# Tuning an antibody Fv against a DUF1922 protein

The target was a DUF1922 domain-containing protein from Thermoprotei: MVSYKIVRCPFCRGILAVKVGQKTKTCTYCGKRIKVSSLKALALAKDSKEAGLMVRFLKAKEAGLAHELYRSEKLKDRAQRI

The starting binder was an antibody Fv: VH: QVQLVQSGAEVKKPGASVKVSCKASGYTFTDADAHWVRQAPGQGLEWMGRIYEDINIIKYAPRLQDRVTMTRDTSTSTVYMELSSLRSEDTAVYYCARSSASPSEYWGQGTTVTVSS VL: DVVMTQSPLSLPVTLGQPASISCKSSQSLVNSVGDNKLNWFQQRPGQSPRRLIYWATFRSSGVPDRFSGSGSGTDFTLKISRVEAEDVGVYYCMQTHGGLGTFGQGTRLEIK

Predicted starting complex, target first:
Amino acid sequence: MVSYKIVRCPFCRGILAVKVGQKTKTCTYCGKRIKVSSLKALALAKDSKEAGLMVRFLKAKEAGLAHELYRSEKLKDRAQRI
Amino acid sequence: QVQLVQSGAEVKKPGASVKVSCKASGYTFTDADAHWVRQAPGQGLEWMGRIYEDINIIKYAPRLQDRVTMTRDTSTSTVYMELSSLRSEDTAVYYCARSSASPSEYWGQGTTVTVSS
Amino acid sequence: DVVMTQSPLSLPVTLGQPASISCKSSQSLVNSVGDNKLNWFQQRPGQSPRRLIYWATFRSSGVPDRFSGSGSGTDFTLKISRVEAEDVGVYYCMQTHGGLGTFGQGTRLEIK
């Protein structure tokens, strides 16, 4: 079951997580009110934790830092297991 | 209205360190990236580094990465840049800038750092 | 390392006339999702820099629409449709591809 979709603000291109079924949202980056129900999903997520991860990876991909982010998250997971 | 206020001018000797602060006041984006840029007298802009806030990664200019450290304190909306092992060629105005995903970008007033013996 | 080259380095312009500044990079600035990672900045005399254009073509908040950016890949242009007295200053392009930044050497715009 998915609870979130990841969308791009049509005004400033910021990446946002919104709940499935949500109709509008004020963009946290540019302050404009967007009709999110009609926006294409870049990704889907089952909960807010996965949605946050998806937003981070998409931002990292745009910055050319996806590999560095993946490596950093992998090291955090190993440290936490100890 | 958003303002970035930087710490005051500094005079340092070669070999010392300097730590410049940059505090956001007014409305702030807690997820805004932070940049540091410097400008030597009569010269162009030099990028020093960027804190990628949402992905929690800091990138430094390769020329400076052994001497520069960037940190932040989100509780006070303040970012810091520390440059160690100062040389005379580090004499410059140091600017901070903060930007959200794209549309808005704010700049501090600049901090003059003079390195002289 | 990415090298950014601006031309001209000095640009005298008559008030009300258009101005055009070129920026070329040694490598393509298109990222994996198709965005050109090239920004334009203005620095007025005695002031902090200000971003005019991000990702080659998008105008930052509060930037007048007489400023426009174009280009892709390695070749980029900043245009001012009608130069005003307040446009005097130095203009920089900057690449951010790959998470690092590099400024061009700057173009000084002056009113003649």
């Amino acid at each position: 079951m998915v609870s979130y979709k990841i969308v791009r603000c049509p005004f400033c291109r910021g990446i946002l997580a919104v709940k499935v079924g949500q109709k509008t949202k004020t963009c946290t980056y540019c302050g404009k009110r967007i009709k999110v129900s009609s926006l294409k999903a870049l990704a889907l997520a089952k909960d807010s934790k996965e949605a946050g991860l998806m937003v981070r990876f998409l931002k990292a991909k745009e910055a050319g830092l996806a590999h560095e982010l993946y490596r950093s998250e992998k090291l955090k997971d190993r440290a936490q297991r100890i | 209205q958003v303002q970035l206020v930087q710490s005051g001018a500094e005079v340092k000797k070669p070999g010392a360190s300097v730590k410049v602060s940059c505090k956001a006041s007014g409305y702030t984006f807690t997820d805004a990236d932070a940049h540091w840029v410097r400008q030597a007298p009569g010269q162009g802009l030099e990028w020093m580094g960027r804190i990628y806030e949402d992905i929690n990664i800091i990138k430094y200019a390769p020329r400076l990465q052994d001497r520069v450290t960037m940190t932040r304190d989100t509780s006070t909306s303040t970012v810091y840049m520390e440059l160690s092992s100062l040389r005379s060629e580090d004499t410059a105005v140091y600017y901070c800038a903060r930007s959200s995903a794209s549309p808005s970008e704010y700049w501090g007033q600049g901090t003059t750092v003079t390195v002289s013996s | 390392d990415v090298v950014m080259t601006q031309s001209p380095l000095s640009l005298p312009v008559t008030l009300g006339q258009p101005a055009s500044i070129s920026c070329k990079s040694s490598q393509s600035l298109v990222n994996s999702v198709g965005d050109n990672k090239l920004n334009w900045f203005q620095q007025r005399p005695g002031q902090s820099p200000r971003r005019l254009i991000y990702w080659a073509t998008f105008r930052s908040s509060g930037v007048p629409d007489r400023f426009s950016g174009s280009g892709s890949g390695t070749d980029f242009t900043l245009k001012i449709s009608r130069v005003e007295a307040e446009d005097v200053g130095v203009y920089y392009c900057m690449q951010t591809h790959g998470g690092l930044g590099t400024f061009g050497q700057g173009t000084r715009l002056e009113i003649k």

The site combined a helical stretch of the target, from R56 to L69, with a patch of loop and strand around C12, R13, Y29 and C30. CDR-H2, CDR-L1 and CDR-L3 met the helical stretch, CDR-H3 lay against the loops, and CDR-L2 covered target R13. Numbering runs sequentially along each chain.

All structures and binding effects described here were computed, and none was measured. Each variant was built on the incumbent, the best design so far, and compared with it.

## Around the helical stretch

Once light-chain N31->K was introduced, the binder was predicted to hold the target more loosely. The asparagine had hydrogen-bonded to the backbone of target E62, a bond the longer lysine may have been unable to reproduce. The variant could not be placed reliably on the target, and N31 stayed.

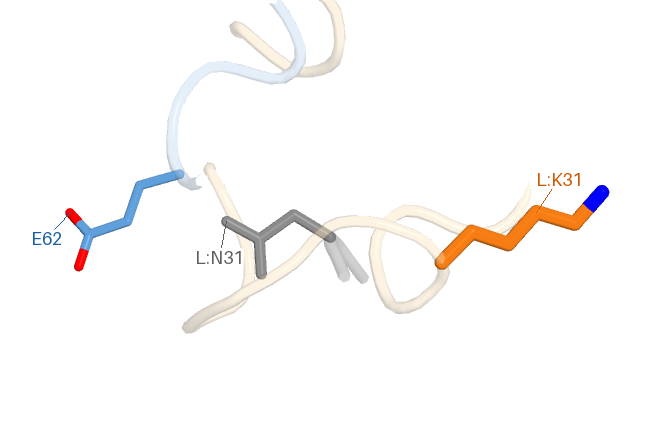
Light-chain N31->K beside target E62, overlaid on the earlier pose, with the old side chain gray, the new one orange and the target blue. Dashes in these pictures mark polar contacts in a single prediction; only those that persist from model to model count as bonds in the text.

Following heavy-chain Y52->G and light-chain Y54->F, predicted binding was worse than the incumbent's. Heavy-chain Y52 had rested against target A63 and L65, while light-chain Y54 grazed target C12. One replacement removed a whole side chain and the other a hydroxyl, and either could have mattered. The resulting structure was uncertain, and neither was kept.

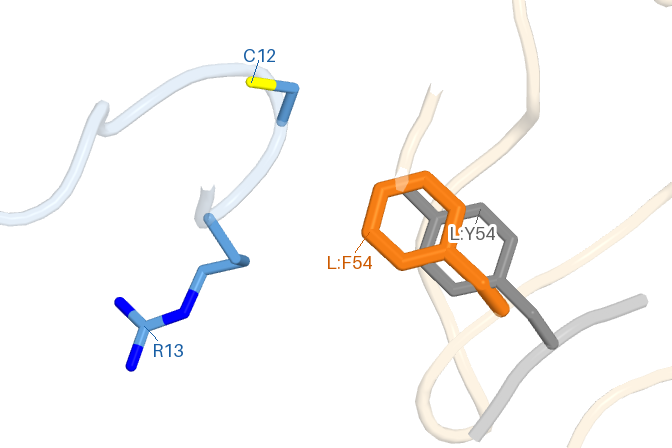
Light-chain Y54->F near target C12 and R13.

In the variant with heavy-chain F29->Q and D54->Y, modelled recognition was essentially intact. Q29 gained a hydrogen bond to the backbone of target T28. Y54 kept the backbone hydrogen bond to target R56 and the packing against target K59, but lost the salt bridge to that lysine. Heavy-chain D31 took over the bridge, perhaps compensating, while some packing on target L65 and L69 disappeared. The incumbent stood.

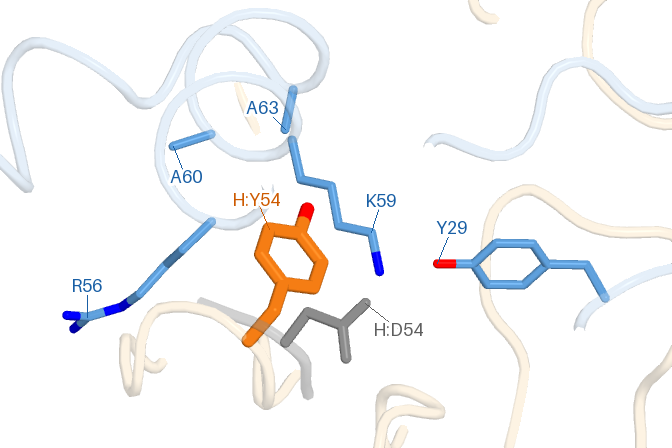
Heavy-chain D54->Y with target Y29, R56, K59, A60 and A63.

Bearing light-chain G99->Q, the binder had about the same predicted strength. Glycine's backbone bond with target A63 gave way to a hydrogen bond to the backbone of target G64 and packing on L65. Light-chain N31 lost its bond to target E62, and heavy-chain K59 left target L65. The trade appeared even and was not carried forward.

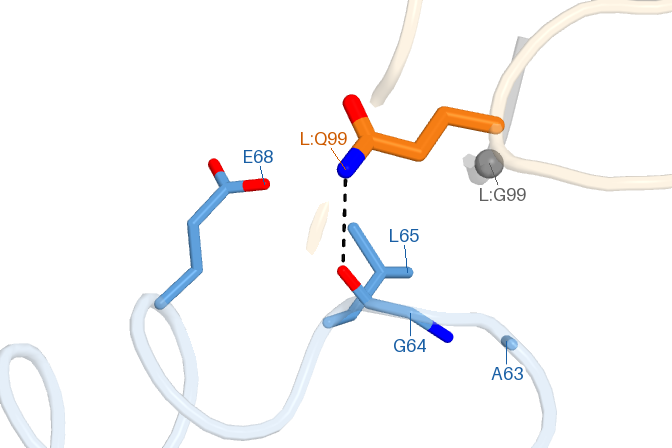
Light-chain G99->Q with target A63, G64, L65 and E68.

## CDR-H1 and CDR-L1

With heavy-chain F29->L in place, the binder was expected to bind much as before. Neither side chain made lasting contact with the target, which probably explains the indifference. F29 was retained.

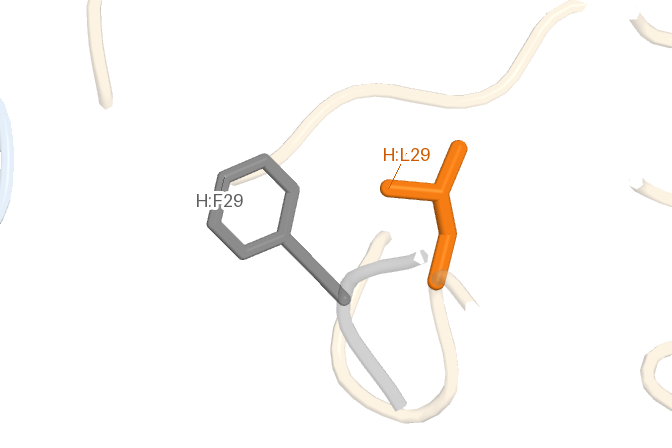
Heavy-chain F29->L, with the old binder overlaid on the new pose and no target residue near enough to draw.

After light-chain D35->E, the target was predicted to be bound less well than by the incumbent. The aspartate had formed a salt bridge with target R13 while lying near the like-charged target E62. Glutamate keeps the charge but reaches farther, which may have upset that balance. No dependable structure emerged to check this, and D35 stayed.

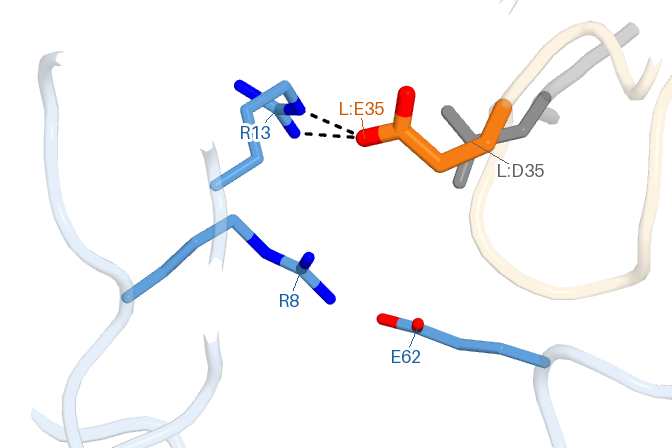
Light-chain D35->E among target R8, R13 and E62.

In the light-chain V33->F variant, predicted recognition was far better. Valine had touched target K61 and E62, and phenylalanine kept both while reaching L58. A broad ring can cover a leucine and the hydrocarbon stems of charged neighbors together, so greater nonpolar burial is the likely reason. Although light-chain D35 lost its salt bridge with target R13, this variant became the incumbent.

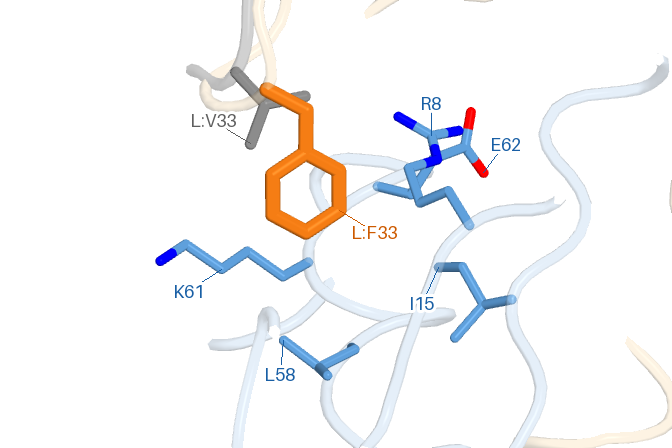
Light-chain V33->F with target R8, I15, L58, K61 and E62.

## CDR-H2 and CDR-H3

Carrying heavy-chain Y52->L and I55->L, the binder was computed to bind more strongly. Position 52 kept target L65 and exchanged A63 for A60. Position 55 still leaned on target R56 and gained F57, giving up A60, L65, L69 and its backbone hydrogen bond to R56.

Polar contacts shifted too. Heavy-chain D54 moved its salt bridge from target K59 to R56, heavy-chain D31 paired with target K59, and light-chain N31 added a hydrogen bond to target E62. The leucines may have let the loop settle more favorably, but neither can be credited alone. Both entered the incumbent.

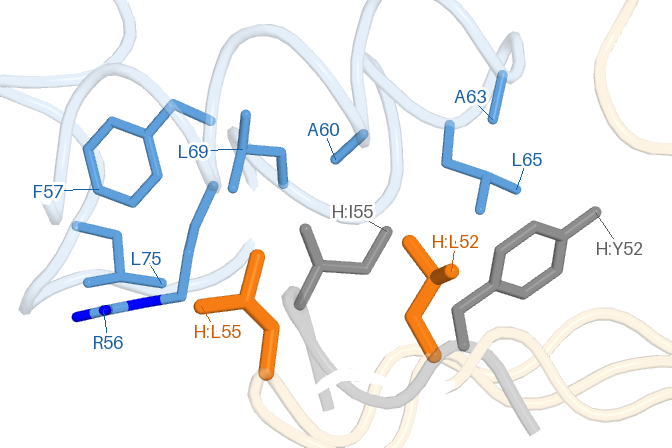
Heavy-chain Y52->L and I55->L against target residues including R56, F57, A60 and L65.

Once heavy-chain S102->P was added, the modelled binding was tighter. Serine had only brushed target C12, whereas proline nestled against G14 and Y29. Heavy-chain R50 also gained a hydrogen bond to the backbone of target A63, and heavy-chain K59 packed against target E68. Proline supplies nonpolar surface and restricts the backbone, and either property could have helped. The replacement was carried forward.

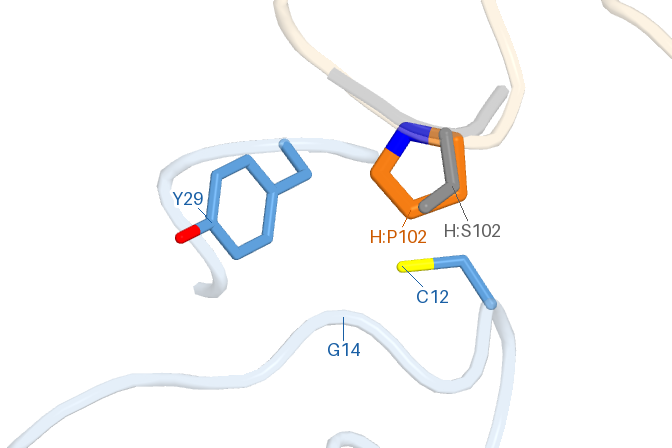
Heavy-chain S102->P with target C12, G14 and Y29.

## The light chain's edge and target E62

Following light-chain S60->A, the target was expected to be bound about as well as by the incumbent. Neither residue engaged the target consistently, so the hydroxyl seemed to contribute little. Serine remained.

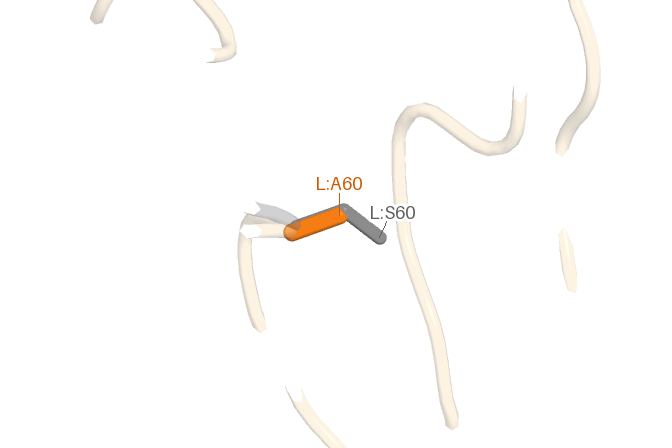
Light-chain S60->A, with no target residue close enough to show.

In the light-chain K37->Q variant, computed recognition was poorer. Lysine had both lain against target E62 and formed a salt bridge with it. Neutral glutamine offered only a hydrogen bond, apparently an inadequate substitute, and was set aside.

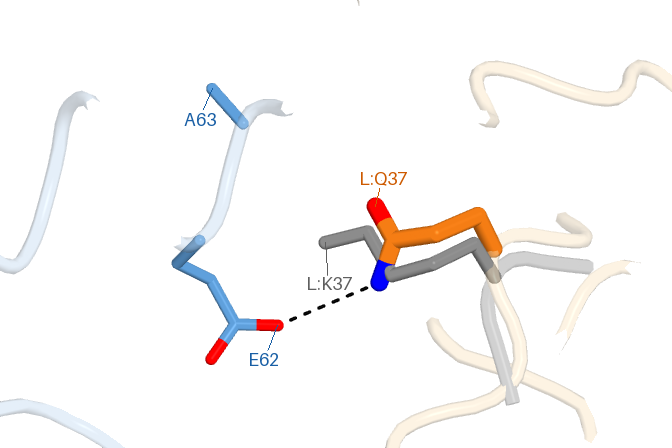
Light-chain K37->Q beside target E62 and A63.

Bearing light-chain K37->M, the binder was predicted to bind less strongly. Methionine resembles lysine's stem without the charge, and it made only glancing contact with target E62 and A63. With a polar and a nonpolar replacement both falling short, the positive charge looked important. K37 stayed.

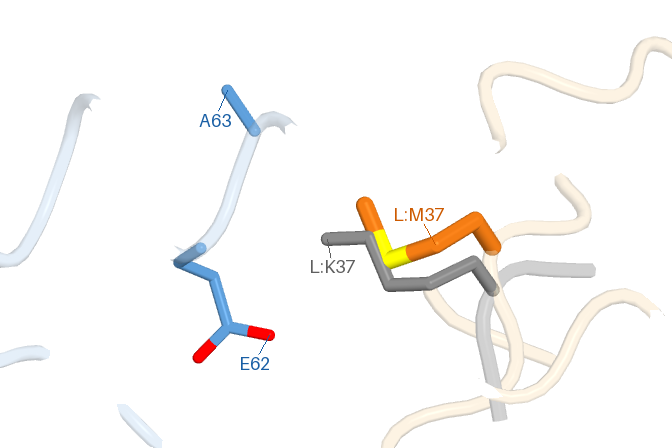
Light-chain K37->M beside target E62 and A63.

## Target R56, A63 and the cysteine loops

With heavy-chain D54->T and light-chain Y54->N installed, predicted binding was far looser. In the incumbent, D54 packed against target R56 and paired with its charge, while Y54 hydrogen-bonded to the backbone of target C12. Threonine lacks the charge and asparagine lacks tyrosine's reach, so both interactions may have failed. The variant had no trustworthy placement, the two effects could not be separated, and both replacements were dropped.

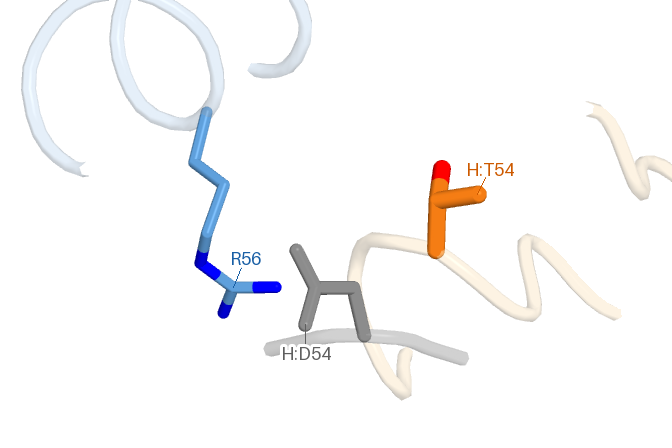
Heavy-chain D54->T next to target R56.

Following heavy-chain R50->I and P103->M, modelled binding was far worse than the incumbent's. Isoleucine lost arginine's hydrogen bond to the backbone of target A63 and scarcely reached L65. Methionine kept proline's contacts with target Y29 and C30 but lost C12. Packing shifted elsewhere in both chains, suggesting a wider disturbance that cannot be assigned to either replacement. The incumbent held.

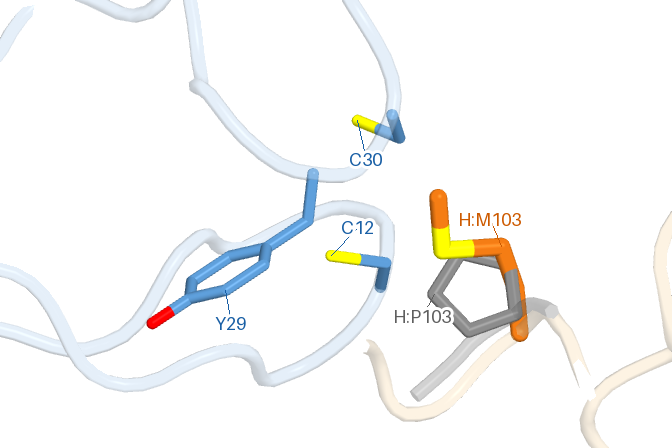
Heavy-chain P103->M with target C12, Y29 and C30.

## The light-chain aromatics

In the light-chain W55->Q variant, predicted recognition was about the same. Tryptophan had covered target R13 and E62, while glutamine kept only R13. Heavy-chain R50 also lost its bond to target A63, so neither that bond nor the large ring appeared essential. W55 was retained.

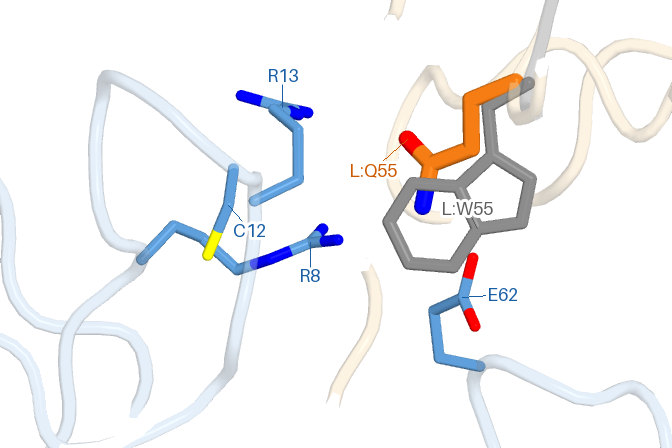
Light-chain W55->Q with target R8, C12, R13 and E62.

Bearing light-chain F33->W, the binder had roughly unchanged computed strength. Tryptophan kept target L58, K61 and E62 and added I15 and L42. Meanwhile, heavy-chain R50 lost its bond to target A63 and light-chain W55 drew away from target E62, possibly cancelling the gain. Phenylalanine stayed.

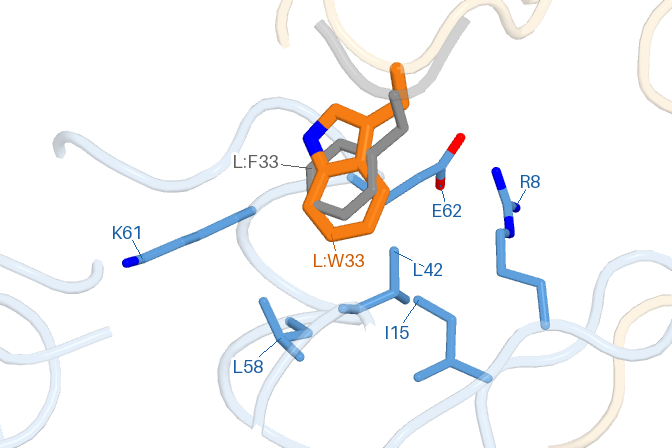
Light-chain F33->W with target R8, I15, L42, L58, K61 and E62.

## The whole interface

The best design combined light-chain V33->F with heavy-chain Y52->L, I55->L and S102->P. It had a confidently modelled interface and was predicted to bind far better than the start.

Its sequence was: VH: QVQLVQSGAEVKKPGASVKVSCKASGYTFTDADAHWVRQAPGQGLEWMGRILEDLNIIKYAPRLQDRVTMTRDTSTSTVYMELSSLRSEDTAVYYCARSSAPPSEYWGQGTTVTVSS VL: DVVMTQSPLSLPVTLGQPASISCKSSQSLVNSFGDNKLNWFQQRPGQSPRRLIYWATFRSSGVPDRFSGSGSGTDFTLKISRVEAEDVGVYYCMQTHGGLGTFGQGTRLEIK

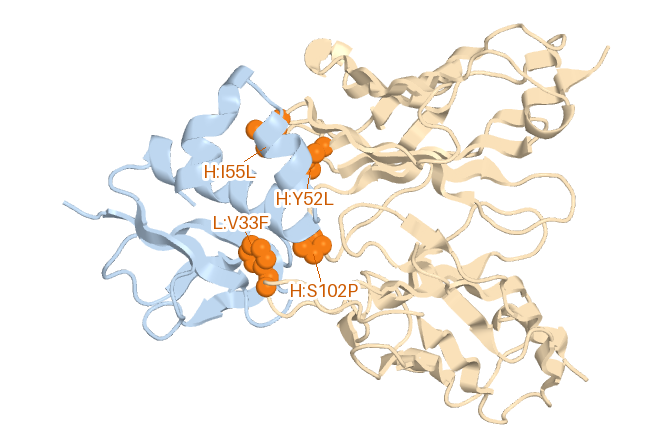
The final complex, with the target pale blue, the binder pale orange and side chains that differ from the start as orange spheres.

The predictions favored nonpolar coverage of both parts of the site. The clearest single gain came from an aromatic ring at light-chain 33, over target L58, K61 and E62, where phenylalanine sufficed and tryptophan did about as well. Leucines at heavy-chain 52 and 55, tested only together, suited the helical surface. Proline was favored at heavy-chain 102, where it joined P103 against target Y29.

Around that packing, the predictions favored keeping well-matched polar residues on the light chain: positive K37 opposite target E62, N31 bonding to that glutamate's backbone, and the shorter acid at 35, which ended up paired with target R8. Heavy-chain 29 and light-chain 55, 60 and 99 tolerated the replacements tried.

The changes to avoid were neutralizing light-chain 37, putting lysine at 31 and lengthening the acid at 35. Paired replacements also argued for caution about stripping heavy-chain 52 to glycine or disturbing heavy-chain R50, P103 and light-chain Y54. The same caution applied to heavy-chain D54 once it bridged to target R56, although an earlier variant had tolerated tyrosine there.